# Side-chain changes in a minibinder against a LiaF-like domain

The target was a cell wall-active antibiotics response LiaF-like C-terminal domain-containing protein from a termite gut metagenome.

Target sequence: MVHSEVTFGAVKQIVVDPIFKGADIKTTFGSTLIDLRRTSLENPETYIDVESTFSSIELFVPNTWMVVSKANADFGGIDDKRFHSGFIEIDNSRKVIIRGKLVFSGLEIKN

Starting binder, 63 residues: RNRIERNADRYLRLIKGMDDDDRERAVYKAIDELYQIQDRFDLDEDFDEAIDEFIDALEEILN

Modelled complex:
Amino acid sequence: MVHSEVTFGAVKQIVVDPIFKGADIKTTFGSTLIDLRRTSLENPETYIDVESTFSSIELFVPNTWMVVSKANADFGGIDDKRFHSGFIEIDNSRKVIIRGKLVFSGLEIKN
Amino acid sequence: RNRIERNADRYLRLIKGMDDDDRERAVYKAIDELYQIQDRFDLDEDFDEAIDEFIDALEEILN
């Protein structure tokens, strides 16, 4: 389980766990970068819980992962900017679900 | 301190560019969140002062 909390700062975290079991991200007046390209999914549903205020979050996620955005956003949002060539097979049997709250905050999903 | 000031300038510009109804709601929401940050964290004087300046600038948008 990944825990990341930053207040008035910046953090970068590269996740190398064999299996990604979820994340709890809290960012206040800061920036958070989490890189998930070296881990993998085992469970049908894996959760990323976000509480972000006056902040930015970048998630580097393999473009083969299915990501579902269910976070509440007020003056902010989630933008999935991952590149897909049309030949990329997305595994929809294992989902990553982003939930929580973003206020004056943006979350970008990249690969 | 510098991060708060740059962040504040960015959001002040975004809020000023909103429609009247959205802008008013954004100002009140931002002020509420800033007060909660000051209450939740034991900030040093420089950070509290930067947040107070941000609140003051937000209030001026409503004038």

Nothing was tested at the bench, so all structures and binding effects here are model predictions.

## Step 1: Y11F/K29F

With Y11F/K29F, predicted binding dropped sharply. On binder helix 1, F11 still touched target F54 and F104 but lacked tyrosine's hydrogen bond to the F104 backbone. On helix 2, the new ring kept lysine's contacts with target F75, V103 and F104 and reached D74, while binder R25 lost its salt bridge to D74. Either polar loss may have mattered.

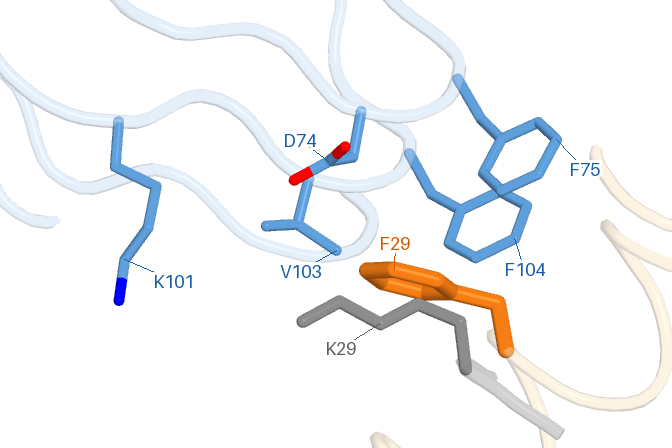
K29F beside target D74, F75, V103 and F104, with the old side chain gray, the new one orange and target residues blue. The close-ups each come from a single predicted structure, whose polar contacts are dashed; some don't hold up in repeat predictions, and the text doesn't count them.

## Step 2: E33D/L34I/L43Q

The modelled interaction suffered badly under E33D/L34I/L43Q, and no reliable bound structure emerged. Binder E33 had rested against target T53 and V103, L34 against F29 and F54, and loop residue L43 against F8. Shortening, rebranching or adding polarity could each have spoiled that packing.

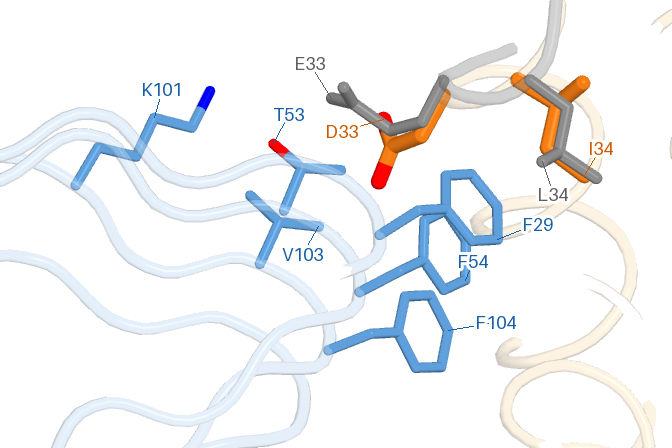
E33D and L34I with target F29, T53, F54 and V103.

## Step 3: L34Y/I37M/L43M

Predicted binding under L34Y/I37M/L43M was severely impaired. Binder Y34 and M43 kept their predecessors' partners, but M37 traded target T28 and F54 for F8, retaining F29. The binder's own F54, on helix 3, lost target F29 and F54, suggesting that the reshaped side chains disturbed the hydrophobic cluster.

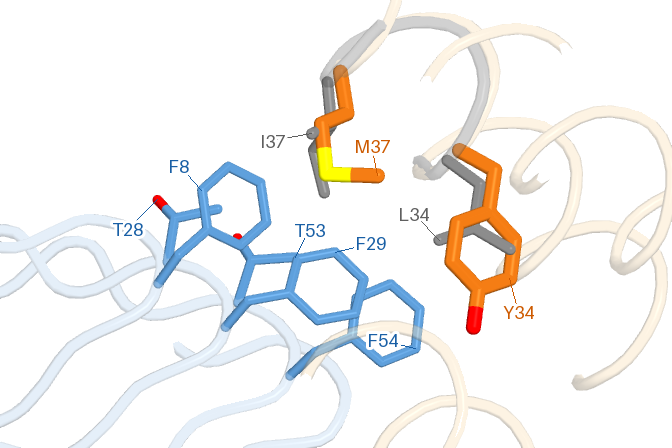
I37M and L34Y with target F8, T28, F29 and F54.

## Step 4: I4V/L34F/I51D

I4V/L34F/I51D appeared to compromise binding in the model. Binder V4 kept target F8 but lost F29, while F34 kept target F29 but lost F54. On helix 3, D51 gave up isoleucine's faint contact with target F8. Binder Y11 gained a hydrogen bond to the target's F54 backbone, which apparently could not offset the thinner packing.

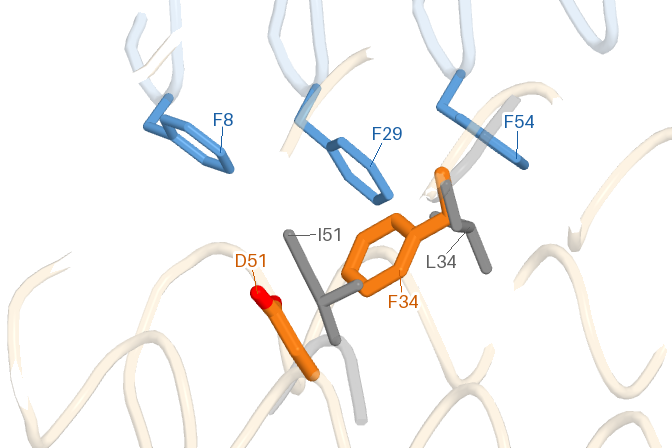
L34F and I51D with target F8, F29 and F54.

## Step 5: A26F

A26F alone sent computed binding down steeply. Like the helix 2 alanine, the ring touched target F75 and F104, but binder I15 lost F104. A methyl group probably already filled this space, leaving a ring to displace its neighbours.

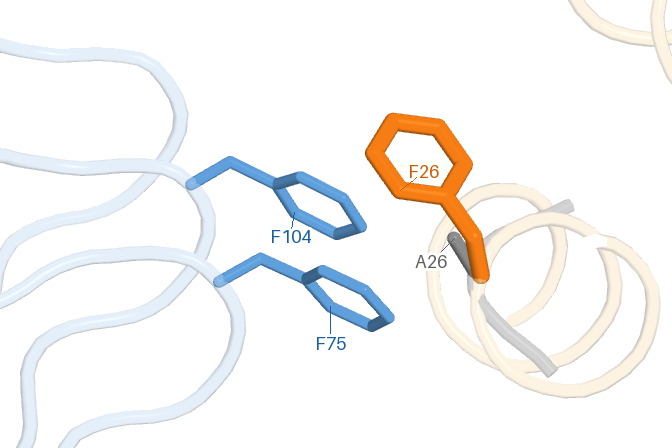
A26F with target F75 and F104.

## Step 6: A26T/K29S/E33K

The predicted interaction suffered heavily with A26T/K29S/E33K, and the model could not place the binder dependably. These helix 2 positions had covered target T53, F75, V103 and F104. Threonine added bulk, serine removed a long aliphatic stem and lysine reversed a charge, so the cause stayed unclear.

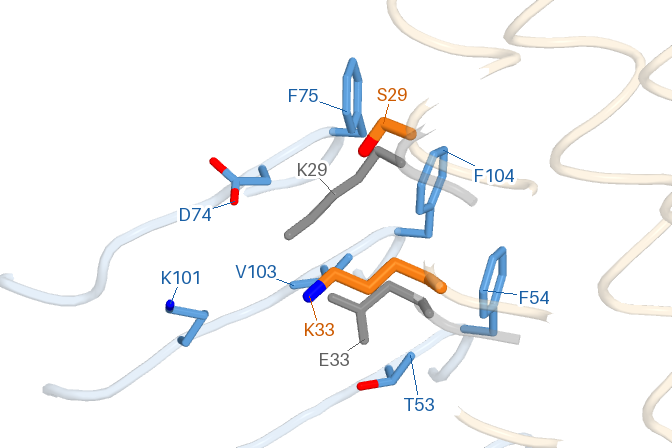
K29S and E33K with target T53, F75, V103 and F104.

## Step 7: R25Q/A26P/F41Y

Modelled binding under R25Q/A26P/F41Y was greatly impaired. Binder Q25 kept target F75 without the D74 salt bridge, P26 lost F104, and loop residue Y41 held T7 but lost T28. Binder R40 also approached the like-charged target K26. Proline, lacking a backbone NH, may additionally have strained helix 2.

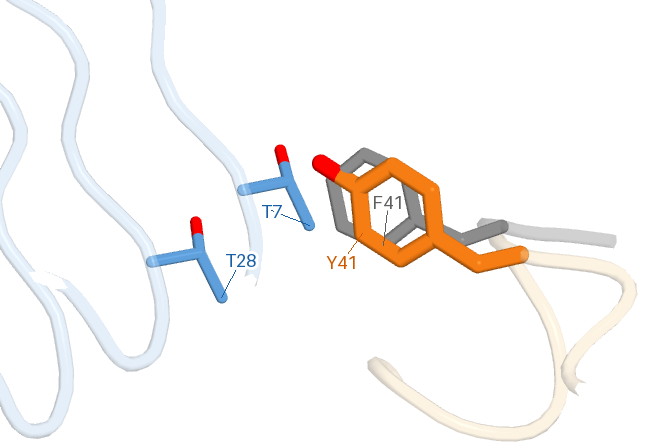
F41Y with target T7 and T28.

## Step 8: I4M/A26L

I4M/A26L looked very damaging to predicted binding. Both residues kept their partners, but their neighbours shifted: binder Y11 and L14 reached target F75 as R25 left it, R3 lost target G9, and N7 lost target F29. This fitted crowding at position 26, though M4 may have contributed.

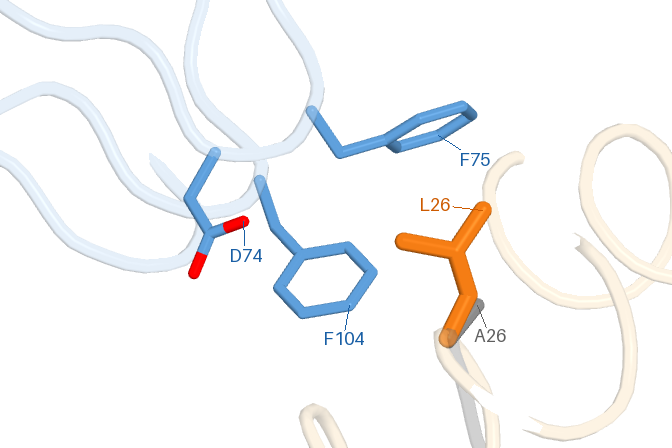
A26L with target D74, F75 and F104.

## Step 9: Y11H

With Y11H, computed binding rose, and this became the working design. Histidine still lay against target F54 and F104, although the hydrogen bond to the F104 backbone was absent from this structure. A smaller, polar ring may have fitted better, but the contacts did not explain the gain.

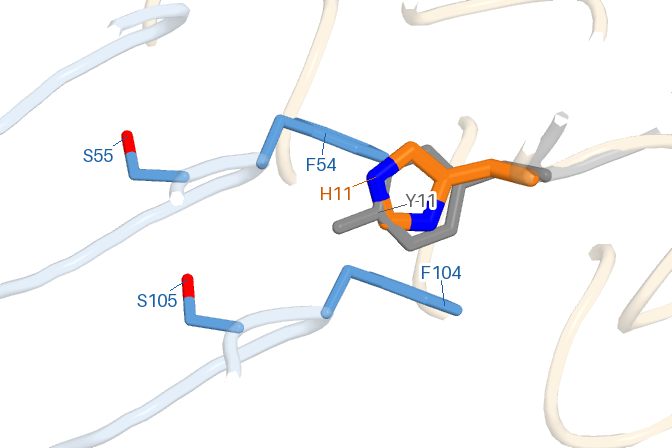
Y11H with target F54 and F104.

## Step 10: M18K

The modelled interaction was essentially unaffected by M18K, which was not kept. This binder loop position touched target F75 either way, presumably because lysine's carbon chain could stand in for methionine.

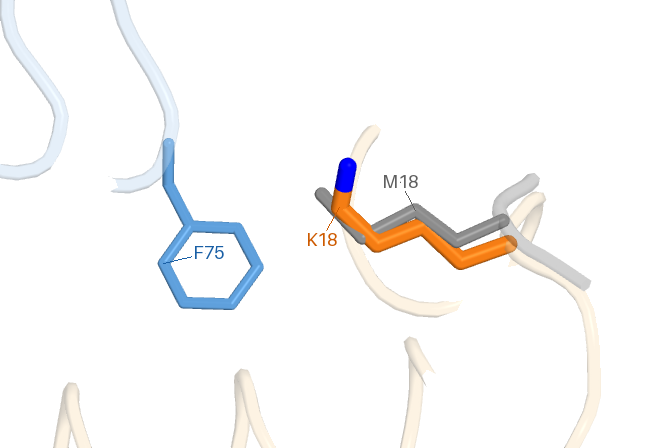
M18K with target F75.

## Step 11: N7E/K29L/F47N

Predicted binding improved under N7E/K29L/F47N, and all three changes entered the working design. Binder L29 retained target F75, V103 and F104 and added D74. Leucine plausibly suited that mostly nonpolar patch without the bulk of the phenylalanine from step 1. Meanwhile, E7 kept target F29 but lost both its contact and its backbone hydrogen bond with F54, and N47 only grazed target F8, which F47 had by then been touching. No change could be credited alone.

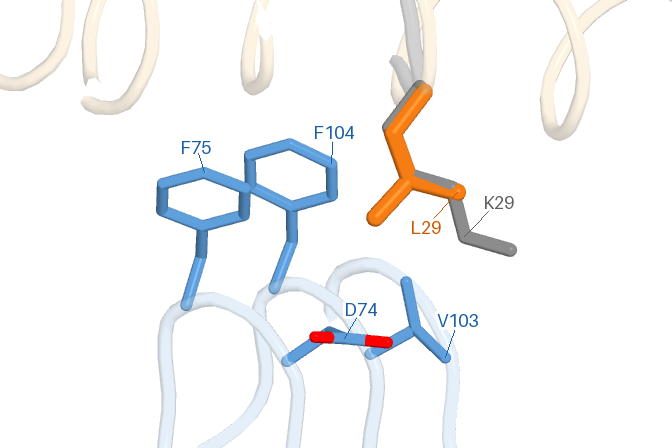
K29L with target D74, F75, V103 and F104.

## Step 12: I37L/N47W

In the model, I37L/N47W appeared to weaken binding drastically. Binder W47 made fuller contact with target F8, but L37 swapped target F54 for F8, much as methionine had. Binder R3 lost target G9, and F41 lost T28. Isoleucine's shape may have mattered, or tryptophan may have crowded the site.

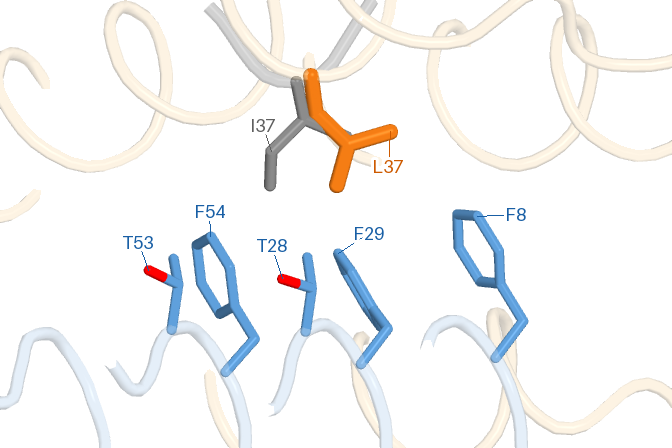
I37L with target F8, T28, F29 and F54.

## Step 13: R25V/L34T

Computed binding fell with R25V/L34T. Binder V25 retained target F75 but could not form the D74 salt bridge. The shorter, polar T34 lost target F29 and only brushed F54, probably leaving the cluster underfilled. A new hydrogen bond from binder R10 to target S56 did not rescue it.

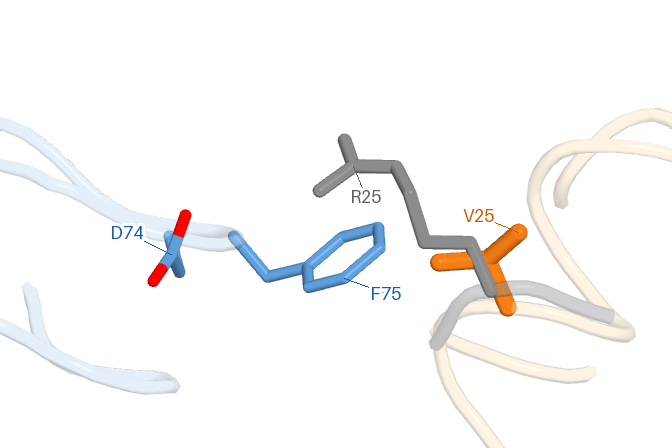
R25V with target D74 and F75.

## Step 14: L14K/Q36R

L14K/Q36R left the predicted interaction about the same and was not adopted. Neither binder position, on helices 1 and 2 respectively, touched the target consistently before or after, which probably explained why the extra charge was tolerated.

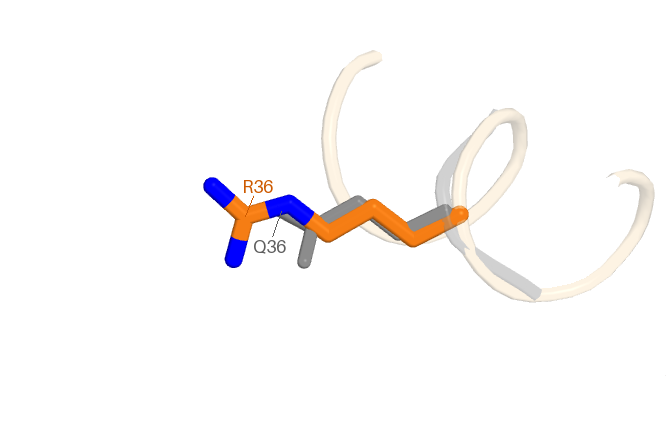
Q36R, with no target residue close enough to draw.

## Step 15: R3K/R25Q/L34H

Modelled binding was badly impaired under R3K/R25Q/L34H, with no trustworthy complex to inspect. Binder R3 had touched target F8 and G9, R25 had paired with D74, and L34 had met F29 and F54. Putting polar histidine against those two rings was one plausible cause.

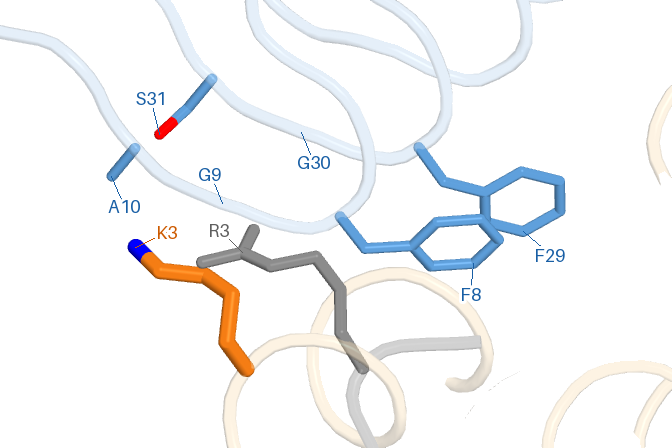
R3K with target F8, G9 and F29.

## Step 16: I4V/L43V

I4V/L43V appeared to boost predicted binding, and both changes joined the working design. Binder V4 kept target F8 and F29, and V43 kept F8. On helix 3, N47 now met target F8 more fully, and I51 reached F8 and F29. The smaller side chains may have let that helix settle closer. I4V had also featured in step 4, so its effect may have depended on its partners.

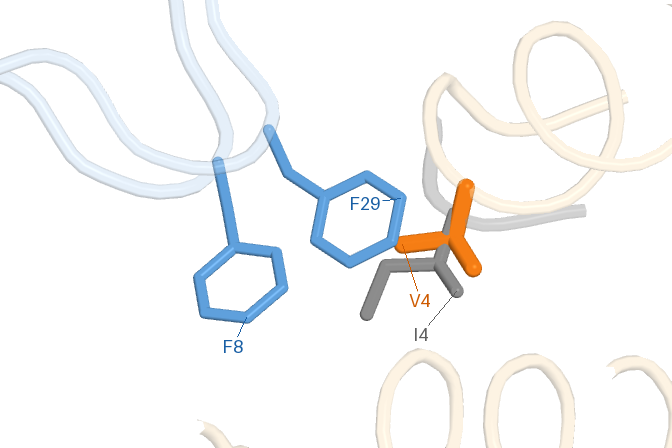
I4V with target F8 and F29.

## Step 17: R25W/V43M

Computed binding held roughly steady with R25W/V43M, and the pair was not kept. Binder M43 still touched target F8, while W25 retained F75 without the D74 salt bridge. That bridge therefore seemed dispensable here, perhaps because tryptophan's broad ring compensated.

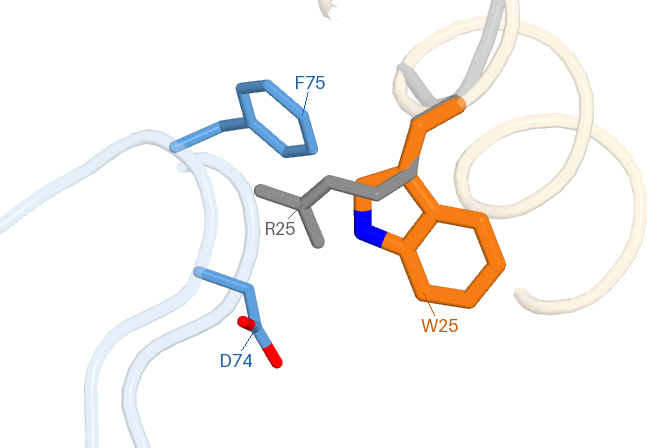
R25W with target D74 and F75.

## The final design

The best design came from step 16 and was predicted to bind far better than the start. It carried I4V/N7E/Y11H/K29L/L43V/F47N. In its confidently modelled interface, binder H11 did hydrogen-bond to the target's F104 backbone, and R3 to target S31.

Final sequence: RNRVEREADRHLRLIKGMDDDDRERAVYLAIDELYQIQDRFDVDEDNDEAIDEFIDALEEILN

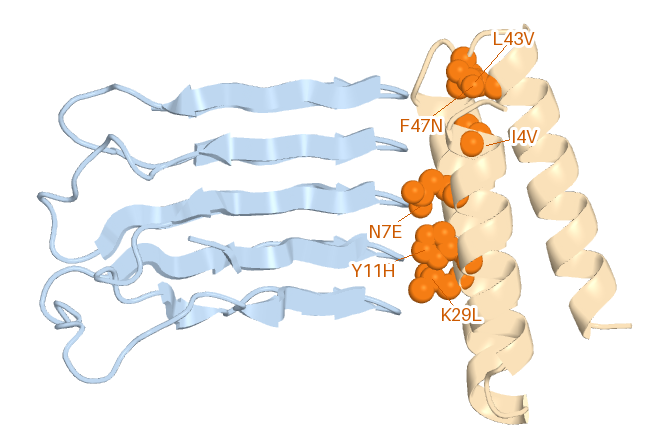
The whole final complex, with the target pale blue, the binder pale orange and side chains that differ from the start as orange spheres.

## What this target wants

The predictions favored closely fitted, mostly nonpolar side chains against the target's loop phenylalanines. Binder L34, I37 and F54 covered target F29 and F54, and every variant replacing L34 or I37 fared worse, though always alongside other changes. Around target F8, the favored design had compact valines at binder positions 4 and 43, supported by N47 and I51.

Against target F75 and F104, the predictions favored alanine at binder position 26, histidine at 11 and, within a combined change, leucine at 29. Binder E33 beside target T53 and V103, and F41 beside T7 and T28, stayed throughout. Binder R25 supplied a salt bridge to target D74 but seemed replaceable, and binder positions 14, 18 and 36 tolerated positive charge.

The models argued most clearly against bulk at binder position 26, and more tentatively against polar or aromatic residues at 34 and reshaping 37. Enlarging a side chain that already fitted tended to cost its neighbours their contacts.